# Tuning a nanobody against a bacterial TfoX domain

The starting design is a 126-residue nanobody (VHH) set against a bacterial TfoX N-terminal domain-containing protein.

Target sequence: MRPEVVAFLCSLPEVYVRRMFGADCFLVGGRMFAFAYGGYLVLRLPGREYGEALALPGARPFYLRPGVPFGRWVEVPEDMAAADPAFPLARAAYEAVLAEGPQRERRGVRRRRHHPSRI

Starting nanobody: QVQLVESGGGLVQAGGSLRLSCAVSGRTLGNYFIGWFRQAPGKEREFVAGIHWPSGLAYVADSAKGRFTISRDNAKNSVYLQMDSLKPEDTALYYCAAKSLSGYYRVTTTEGYDYWGQGTQVTVSS

The predicted pose of the binder on its target:
């Protein structure tokens, strides 16, 4: 676990951390753009940066389950993530998620019965 | 204005334990990283451990990994360095320091730390 990697991610505007799925996850606007686990930094990257990240030694696509990629997520080894290339890619992941805007329900109103339990 | 006050230093035999405290006052910390540094005579200050205040994510330098633990207590506005299995080479003046992470992320060097305590002496005898 590299303190500069985590400090960099937490230096980005409005980033917050949530413990999810046994991992420390980094979010902005309700969207996860990075998480750390098992000696890896995992980044959600747009197409160009996704391809660039996969070219790094030890990088590989993140799979939600065997044979099924979890969108455009790339595992980067922690040693490589502490190197200079990982900081530009981590910023790219943040910027791409930020550009998508806040995560809100697109339909607006949740579906409810006539007498749903009110909260 | 942030003020940092270290306590808990002292003399201890090798293999012993100490707990250092860093009390934070003046205002509520925002997006800060709190670091422990130490300086032995004739050496530069070196990073020992740190914690990202808002998230509680903690880090320990390789020289102290497995022996030292850093934690925070939000209610007491404090950071703690638990030092176990102390060795004579841990003898140093220990400093607590705070760095704002707004646009700056290098945390294992002294650069950019805005606030420093006066230090607490740790002496480990053979």
């Amino acid at each position: 676990m590299r303190p500069e990697v985590v400090a960099f991610l937490c230096s980005l505007p409005e980033v917050y951390v949530r413990r999810m799925f046994g991992a420390d996850c980094f979010l902005v606007g309700g969207r996860m753009f990075a998480f750390a686990y098992g000696g890896y930094l995992v980044l959600r990257l747009p197409g160009r940066e996704y391809g660039e990240a996969l070219a790094l030694p030890g990088a590989r696509p993140f799979y939600l389950r065997p044979g099924v990629p979890f969108g455009r997520w790339v595992e980067v080894p922690e040693d490589m993530a502490a190197a200079d290339p990982a900081f530009p890619l981590a910023r790219a992941a943040y910027e791409a998620v930020l550009a998508e805007g806040p995560q809100r329900e697109r339909r607006g109103v949740r579906r409810r019965r006539h007498h749903p339990s009110r909260i | 204005q942030v003020q940092l006050v270290e306590s808990g230093g002292g003399l201890v035999q090798a293999g012993g334990s100490l707990r250092l405290s860093c009390a934070v006052s003046g205002r509520t910390l925002g997006n800060y990283f709190i670091g422990w540094f130490r300086q032995a005579p004739g050496k530069e200050r070196e990073f020992v451990a740190g914690i990202h205040w808002p998230s509680g994510l903690a880090y320990v330098a390789d020289s102290a990994k497995g022996r030292f633990t850093i934690s925070r207590d939000n209610a007491k506005n404090s950071v703690y360095l638990q030092m176990d299995s102390l060795k004579p080479e841990d003898t140093a003046l220990y400093y607590c320091a705070a760095k704002s992470l707004s646009g700056y992320y290098r945390v294992t060097t002294t650069e950019g730390y805005d606030y420093w305590g006066q230090g607490t002496q740790v002496t480990v005898s053979s």

Numbering runs sequentially along each chain, without an antibody scheme. All structures and binding changes here come from computation, not experiment.

The nanobody sits on the target's first helix and nearby strands. In CDR1, Asn31 hydrogen-bonds to the backbone of target Cys10. In CDR2, His52, Ser55, Leu57 and Tyr59 span the helix and strands. In CDR3, Leu101, Val107 and Thr108 line the helix, while Tyr105 covers target Ala7, Phe8 and Phe87.

Mutations are always in the nanobody, and each candidate is compared with the parent sequence, the leading design at that point.

## Candidate 1

Ser102 in CDR3 makes no lasting contact with the target. What does S102N do?

Prediction: The mutation is neutral and is not kept. Asn102 also stays clear, so this polar exchange probably has little to act on.

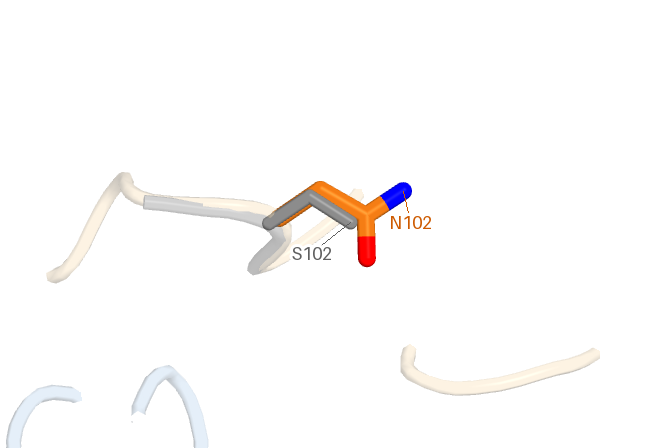
S102N, with no target residue close enough to draw; close-ups show old side chains in gray, new ones in orange and target residues in blue. In every panel, a dashed line is a polar contact in that particular model; the description keeps to bonds found in a majority of the models.

## Candidate 2

Asn31 bonds to target Cys10, Ser55 touches target Val17, and Leu57 rests on target Val6, Val17, Asp24 and Phe26. How do N31G, S55N and L57N fare?

Prediction: The candidate underperforms badly in silico, with no reliable binding mode, and is discarded. Glycine has no side chain to offer a hydrogen bond, and asparagine is a polar partner for a mostly hydrophobic patch. Either could contribute.

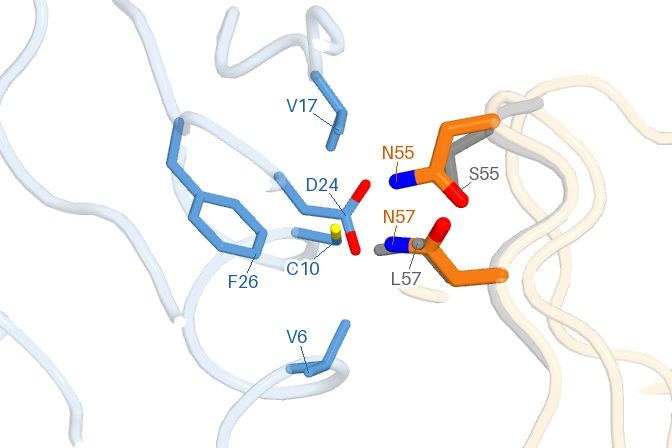
L57N and S55N, overlaid on the parent's pose, near target Val6, Cys10, Val17, Asp24 and Phe26.

## Candidate 3

His52 lies against target Cys10, and Gly103 grazes target Ser11. What follows from H52I with G103Q?

Prediction: Predicted affinity falls sharply, and the parent stays. The nanobody cannot be placed with confidence. Branched isoleucine may fit poorly where a flat ring meets the helix, though Gln103 could share the blame.

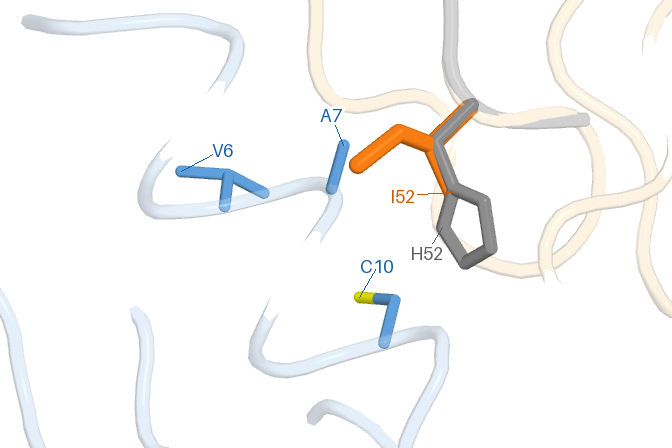
H52I, overlaid on the parent's pose, near target Val6, Ala7 and Cys10.

## Candidate 4

Leu57 covers the patch around target Val17, Leu101 touches target Ala7 and Ser11, and Arg106 brushes target Glu4. What is the effect of L57F, L101I and R106S?

Prediction: The trio is predicted to be strongly deleterious and is dropped. No dependable complex emerges. Two hydrophobic contacts change shape as a possible charge attraction disappears, and these effects cannot be separated.

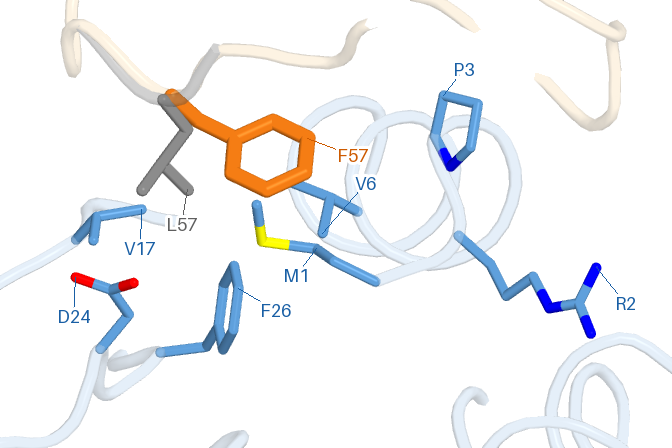
L57F, overlaid on the parent's pose, with target residues including Val6, Val17, Asp24 and Phe26.

## Candidate 5

Leu57 sits on that same patch, Ser100 has no stable target partner, and Gly103 skims target Ser11. How do L57I, S100N and G103K compare with the parent?

Prediction: This is a predicted gain, and all three mutations enter the parent sequence. Ile57 keeps target Val6, Val17, Asp24 and Phe26, while Asn100 and Lys103 make no persistent contact. A snugger aliphatic fit or an altered CDR3 conformation might help, but the contacts do not settle it.

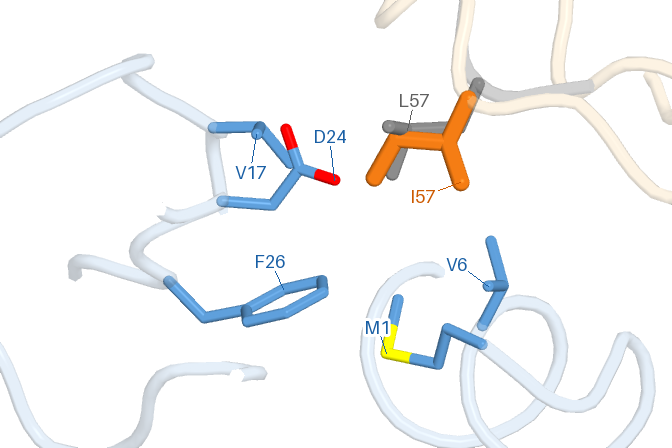
L57I beside target Met1, Val6, Val17, Asp24 and Phe26.

## Candidate 6

In this parent, Tyr105 only grazes target Ala7. What happens with Y105R?

Prediction: The mutation is predicted to impair binding severely and is not adopted. The binding mode becomes uncertain. So light a contact hardly explains the loss; perhaps the loop, in this sequence, cannot settle without the ring.

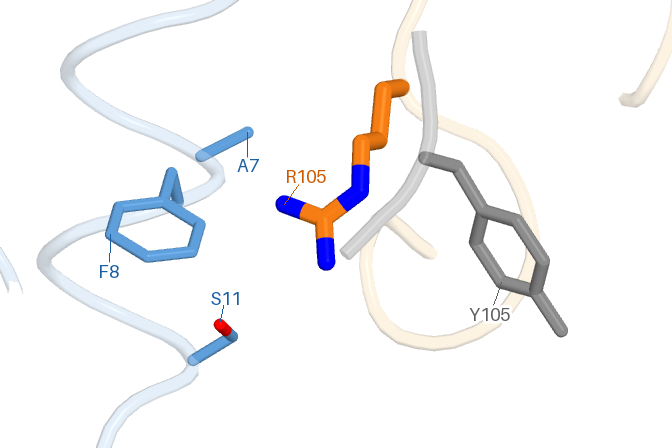
Y105R near target Ala7, Phe8 and Ser11.

## Candidate 7

His52 meets target Cys10, Tyr59 lies against target Arg2 and Pro3, and Ser102 brushes target Ser11. What comes of H52R, Y59K and S102T?

Prediction: A large predicted loss leaves the parent in place, and no trustworthy pose is found. Two rings become flexible, positive side chains, which may fit less well and, for Lys59, repel target Arg2.

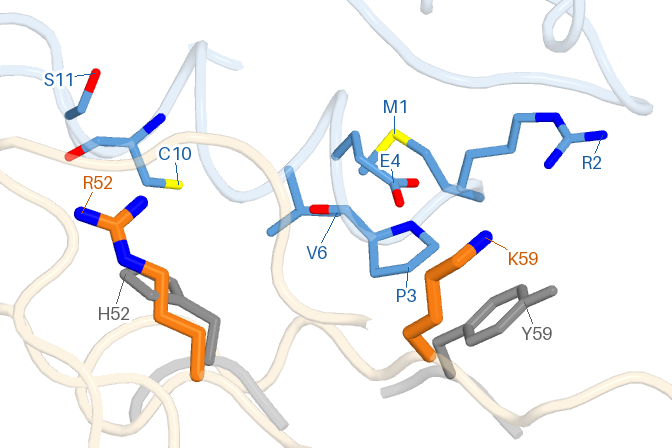
H52R and Y59K, overlaid on the parent's pose, with target residues including Arg2, Pro3, Val6 and Cys10.

## Candidate 8

Neither Lys99 nor Thr110 in CDR3 is in regular contact with the target. What do K99A and T110A change?

Prediction: Predicted affinity rises, and both mutations carry forward. Neither alanine engages the target, but the nanobody's Thr108 now meets target Glu4. The benefit is probably indirect, with smaller side chains letting CDR3 settle differently.

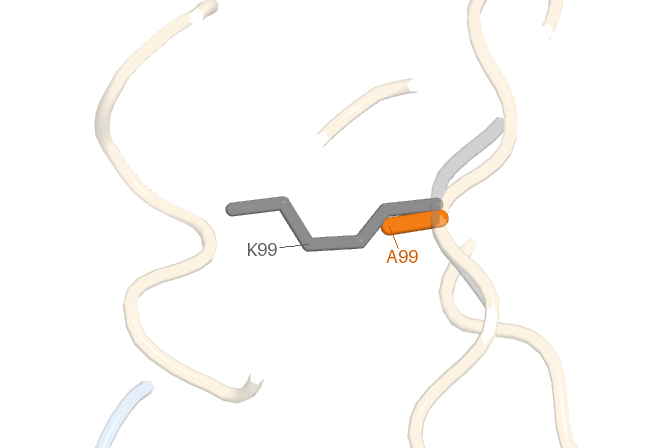
K99A, with no target residue close enough to draw.

## Candidate 9

With Ala99 and Ala110 present, Tyr105 rests on target Ala7, Phe8 and Phe87. How does Y105R fare in this background?

Prediction: It outperforms the parent by a wide margin in silico and is kept. Arg105 only skims target Ala7, while the nanobody's Tyr104 takes over all three contacts. The patch thus retains an aromatic partner, possibly better seated. Since the same mutation is strongly deleterious in candidate 6, one or both alanines appear to permit this handover.

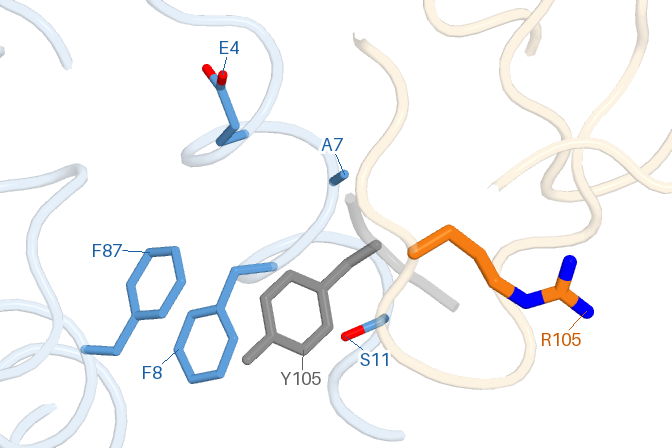
Y105R with target Glu4, Ala7, Phe8, Ser11 and Phe87.

## Candidate 10

Asn31 hydrogen-bonds to the backbone of target Cys10, and Tyr59 touches target Arg2 and Pro3. What results from N31W with Y59F?

Prediction: The pair is predicted to be highly deleterious and is set aside. The complex is no longer reliably modelled. Phe59 keeps its ring, so bulky tryptophan at a hydrogen-bonding position is the likelier cause, though the lost hydroxyl may matter.

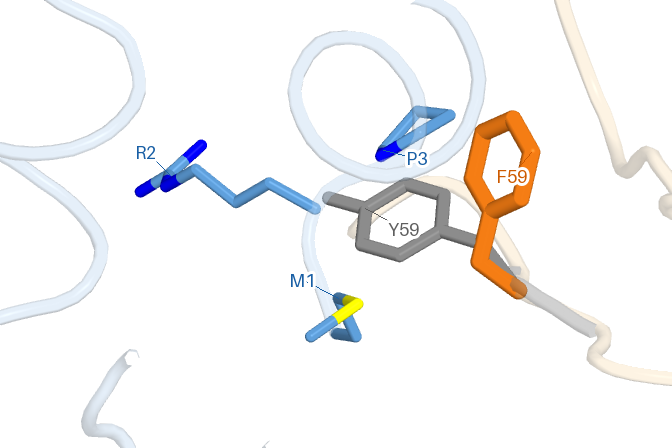
Y59F, overlaid on the parent's pose, near target Met1, Arg2 and Pro3.

## Candidate 11

Leu101, Tyr104 and Val107 all touch target Ala7. Tyr104 also covers target Phe8 and Phe87, and Val107 meets target Pro3. What do L101M, Y104W and V107I do?

Prediction: Predicted affinity drops steeply, and the parent stands. No clear binding mode remains. All three replacements are hydrophobic but longer or larger, so together they may crowd the helix.

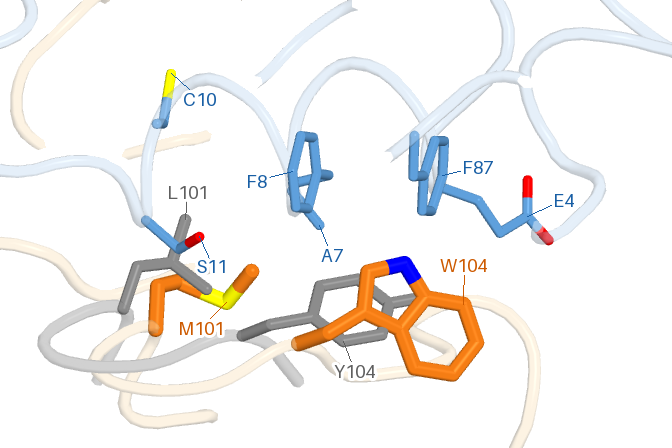
Y104W and L101M with target residues including Ala7, Phe8 and Phe87.

## Candidate 12

Leu101 contacts target Ala7, Ser102 grazes target Ser11, and Tyr104 covers target Ala7, Phe8 and Phe87. How do L101D, S102D and Y104D perform?

Prediction: They bring a heavy predicted loss and are discarded. The nanobody's placement is unresolved. Carboxylates are costly to pull out of water, and this nonpolar surface probably offers little compensation.

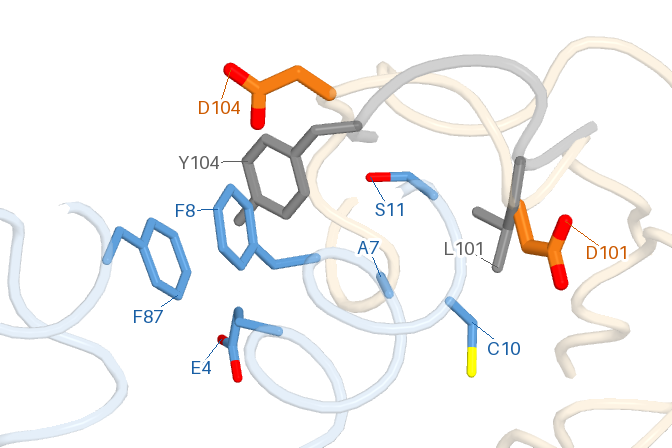
Y104D and L101D, overlaid on the parent's pose, with target residues including Ala7, Phe8 and Phe87.

## Candidate 13

Ala58 brushes target Met1, while Leu101 and Tyr104 meet target Ala7, the tyrosine also reaching target Phe8 and Phe87. What follows from A58N, L101F and Y104P?

Prediction: The candidate greatly underperforms in silico and goes no further. It has no convincing pose. Proline removes the aromatic contact and constrains the backbone, and Phe101 may be too bulky, but no single cause is isolated.

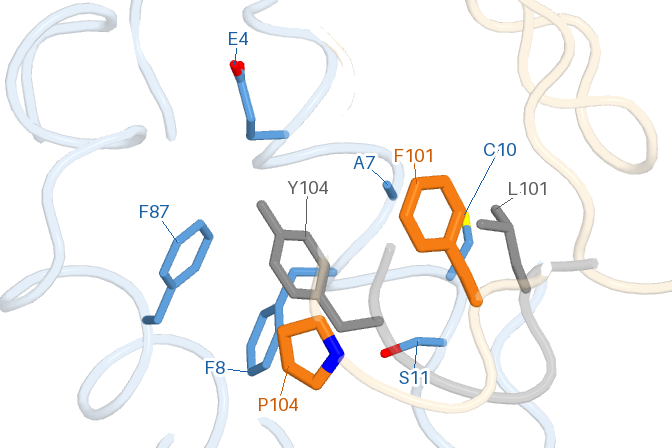
Y104P and L101F with target residues including Ala7, Phe8 and Phe87.

## Candidate 14

Tyr59 lies against target Arg2 and Pro3. What is the effect of Y59W?

Prediction: The mutation is predicted to be neutral, so tyrosine stays. Trp59 retains both contacts and adds target Met1. There seems to be room for a larger ring, but the flexible chain end may offer little reward.

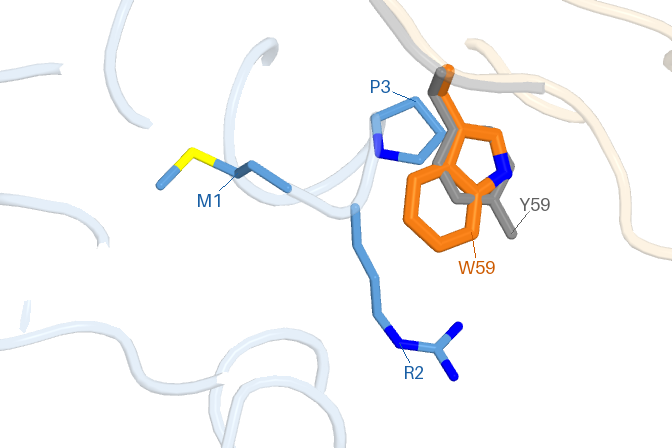
Y59W beside target Met1, Arg2 and Pro3.

## Candidate 15

Asn31 bonds to the backbone of target Cys10, and Ala58 skims target Met1. What happens with N31Y and A58L?

Prediction: The pair is predicted to impair binding greatly and is not kept. The nanobody shifts, the hydrogen bond is lost, and neither new residue holds a target contact. Added bulk at either position may dislodge it.

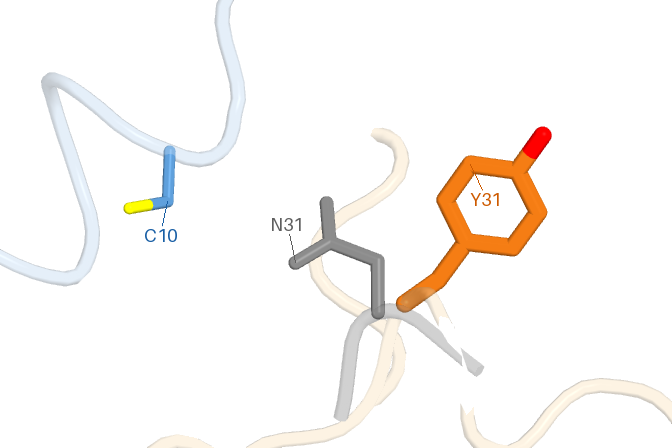
N31Y near target Cys10.

## What the target wants from a binder

Candidate 9 is the best overall, carrying L57I, K99A, S100N, G103K, Y105R and T110A. Its interface is confidently modelled, and its predicted binding is far better than the starting design's.

Final nanobody: QVQLVESGGGLVQAGGSLRLSCAVSGRTLGNYFIGWFRQAPGKEREFVAGIHWPSGIAYVADSAKGRFTISRDNAKNSVYLQMDSLKPEDTALYYCAAANLSKYRRVTTAEGYDYWGQGTQVTVSS

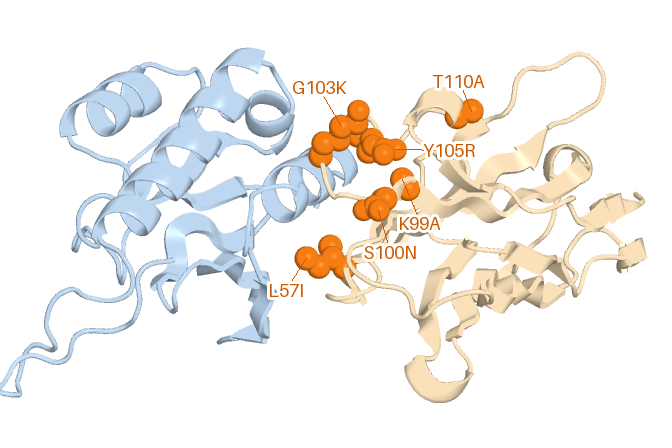
The final complex, with the target pale blue, the nanobody pale orange and side chains that differ from the start as orange spheres.

The predictions favor close hydrophobic cover of the first helix and its neighbors. Target Ala7, Phe8 and Phe87 suit an aromatic ring, here Tyr104. The patch of target Val6, Val17, Asp24 and Phe26 suits a mid-sized aliphatic residue, here Ile57. Leu101 and Val107 flank target Ala7, His52 meets target Val6 and Cys10, and Phe33 touches target Pro3. Against target Arg2 and Pro3, position 59 accepts tyrosine or tryptophan.

Small polar side chains secure the edges: Asn31 hydrogen-bonds to the backbone of target Cys10, and Thr108 to target Glu4. Away from the contact surface, the alanine pair at 99 and 110 is favored, and Arg105 helps only in the background that carries it.

The predictions disfavor replacing Asn31 or His52, putting polar or charged groups on the hydrophobic patches, and adding bulk around target Ala7. These warnings come from combined mutations, so each is tentative for any one position.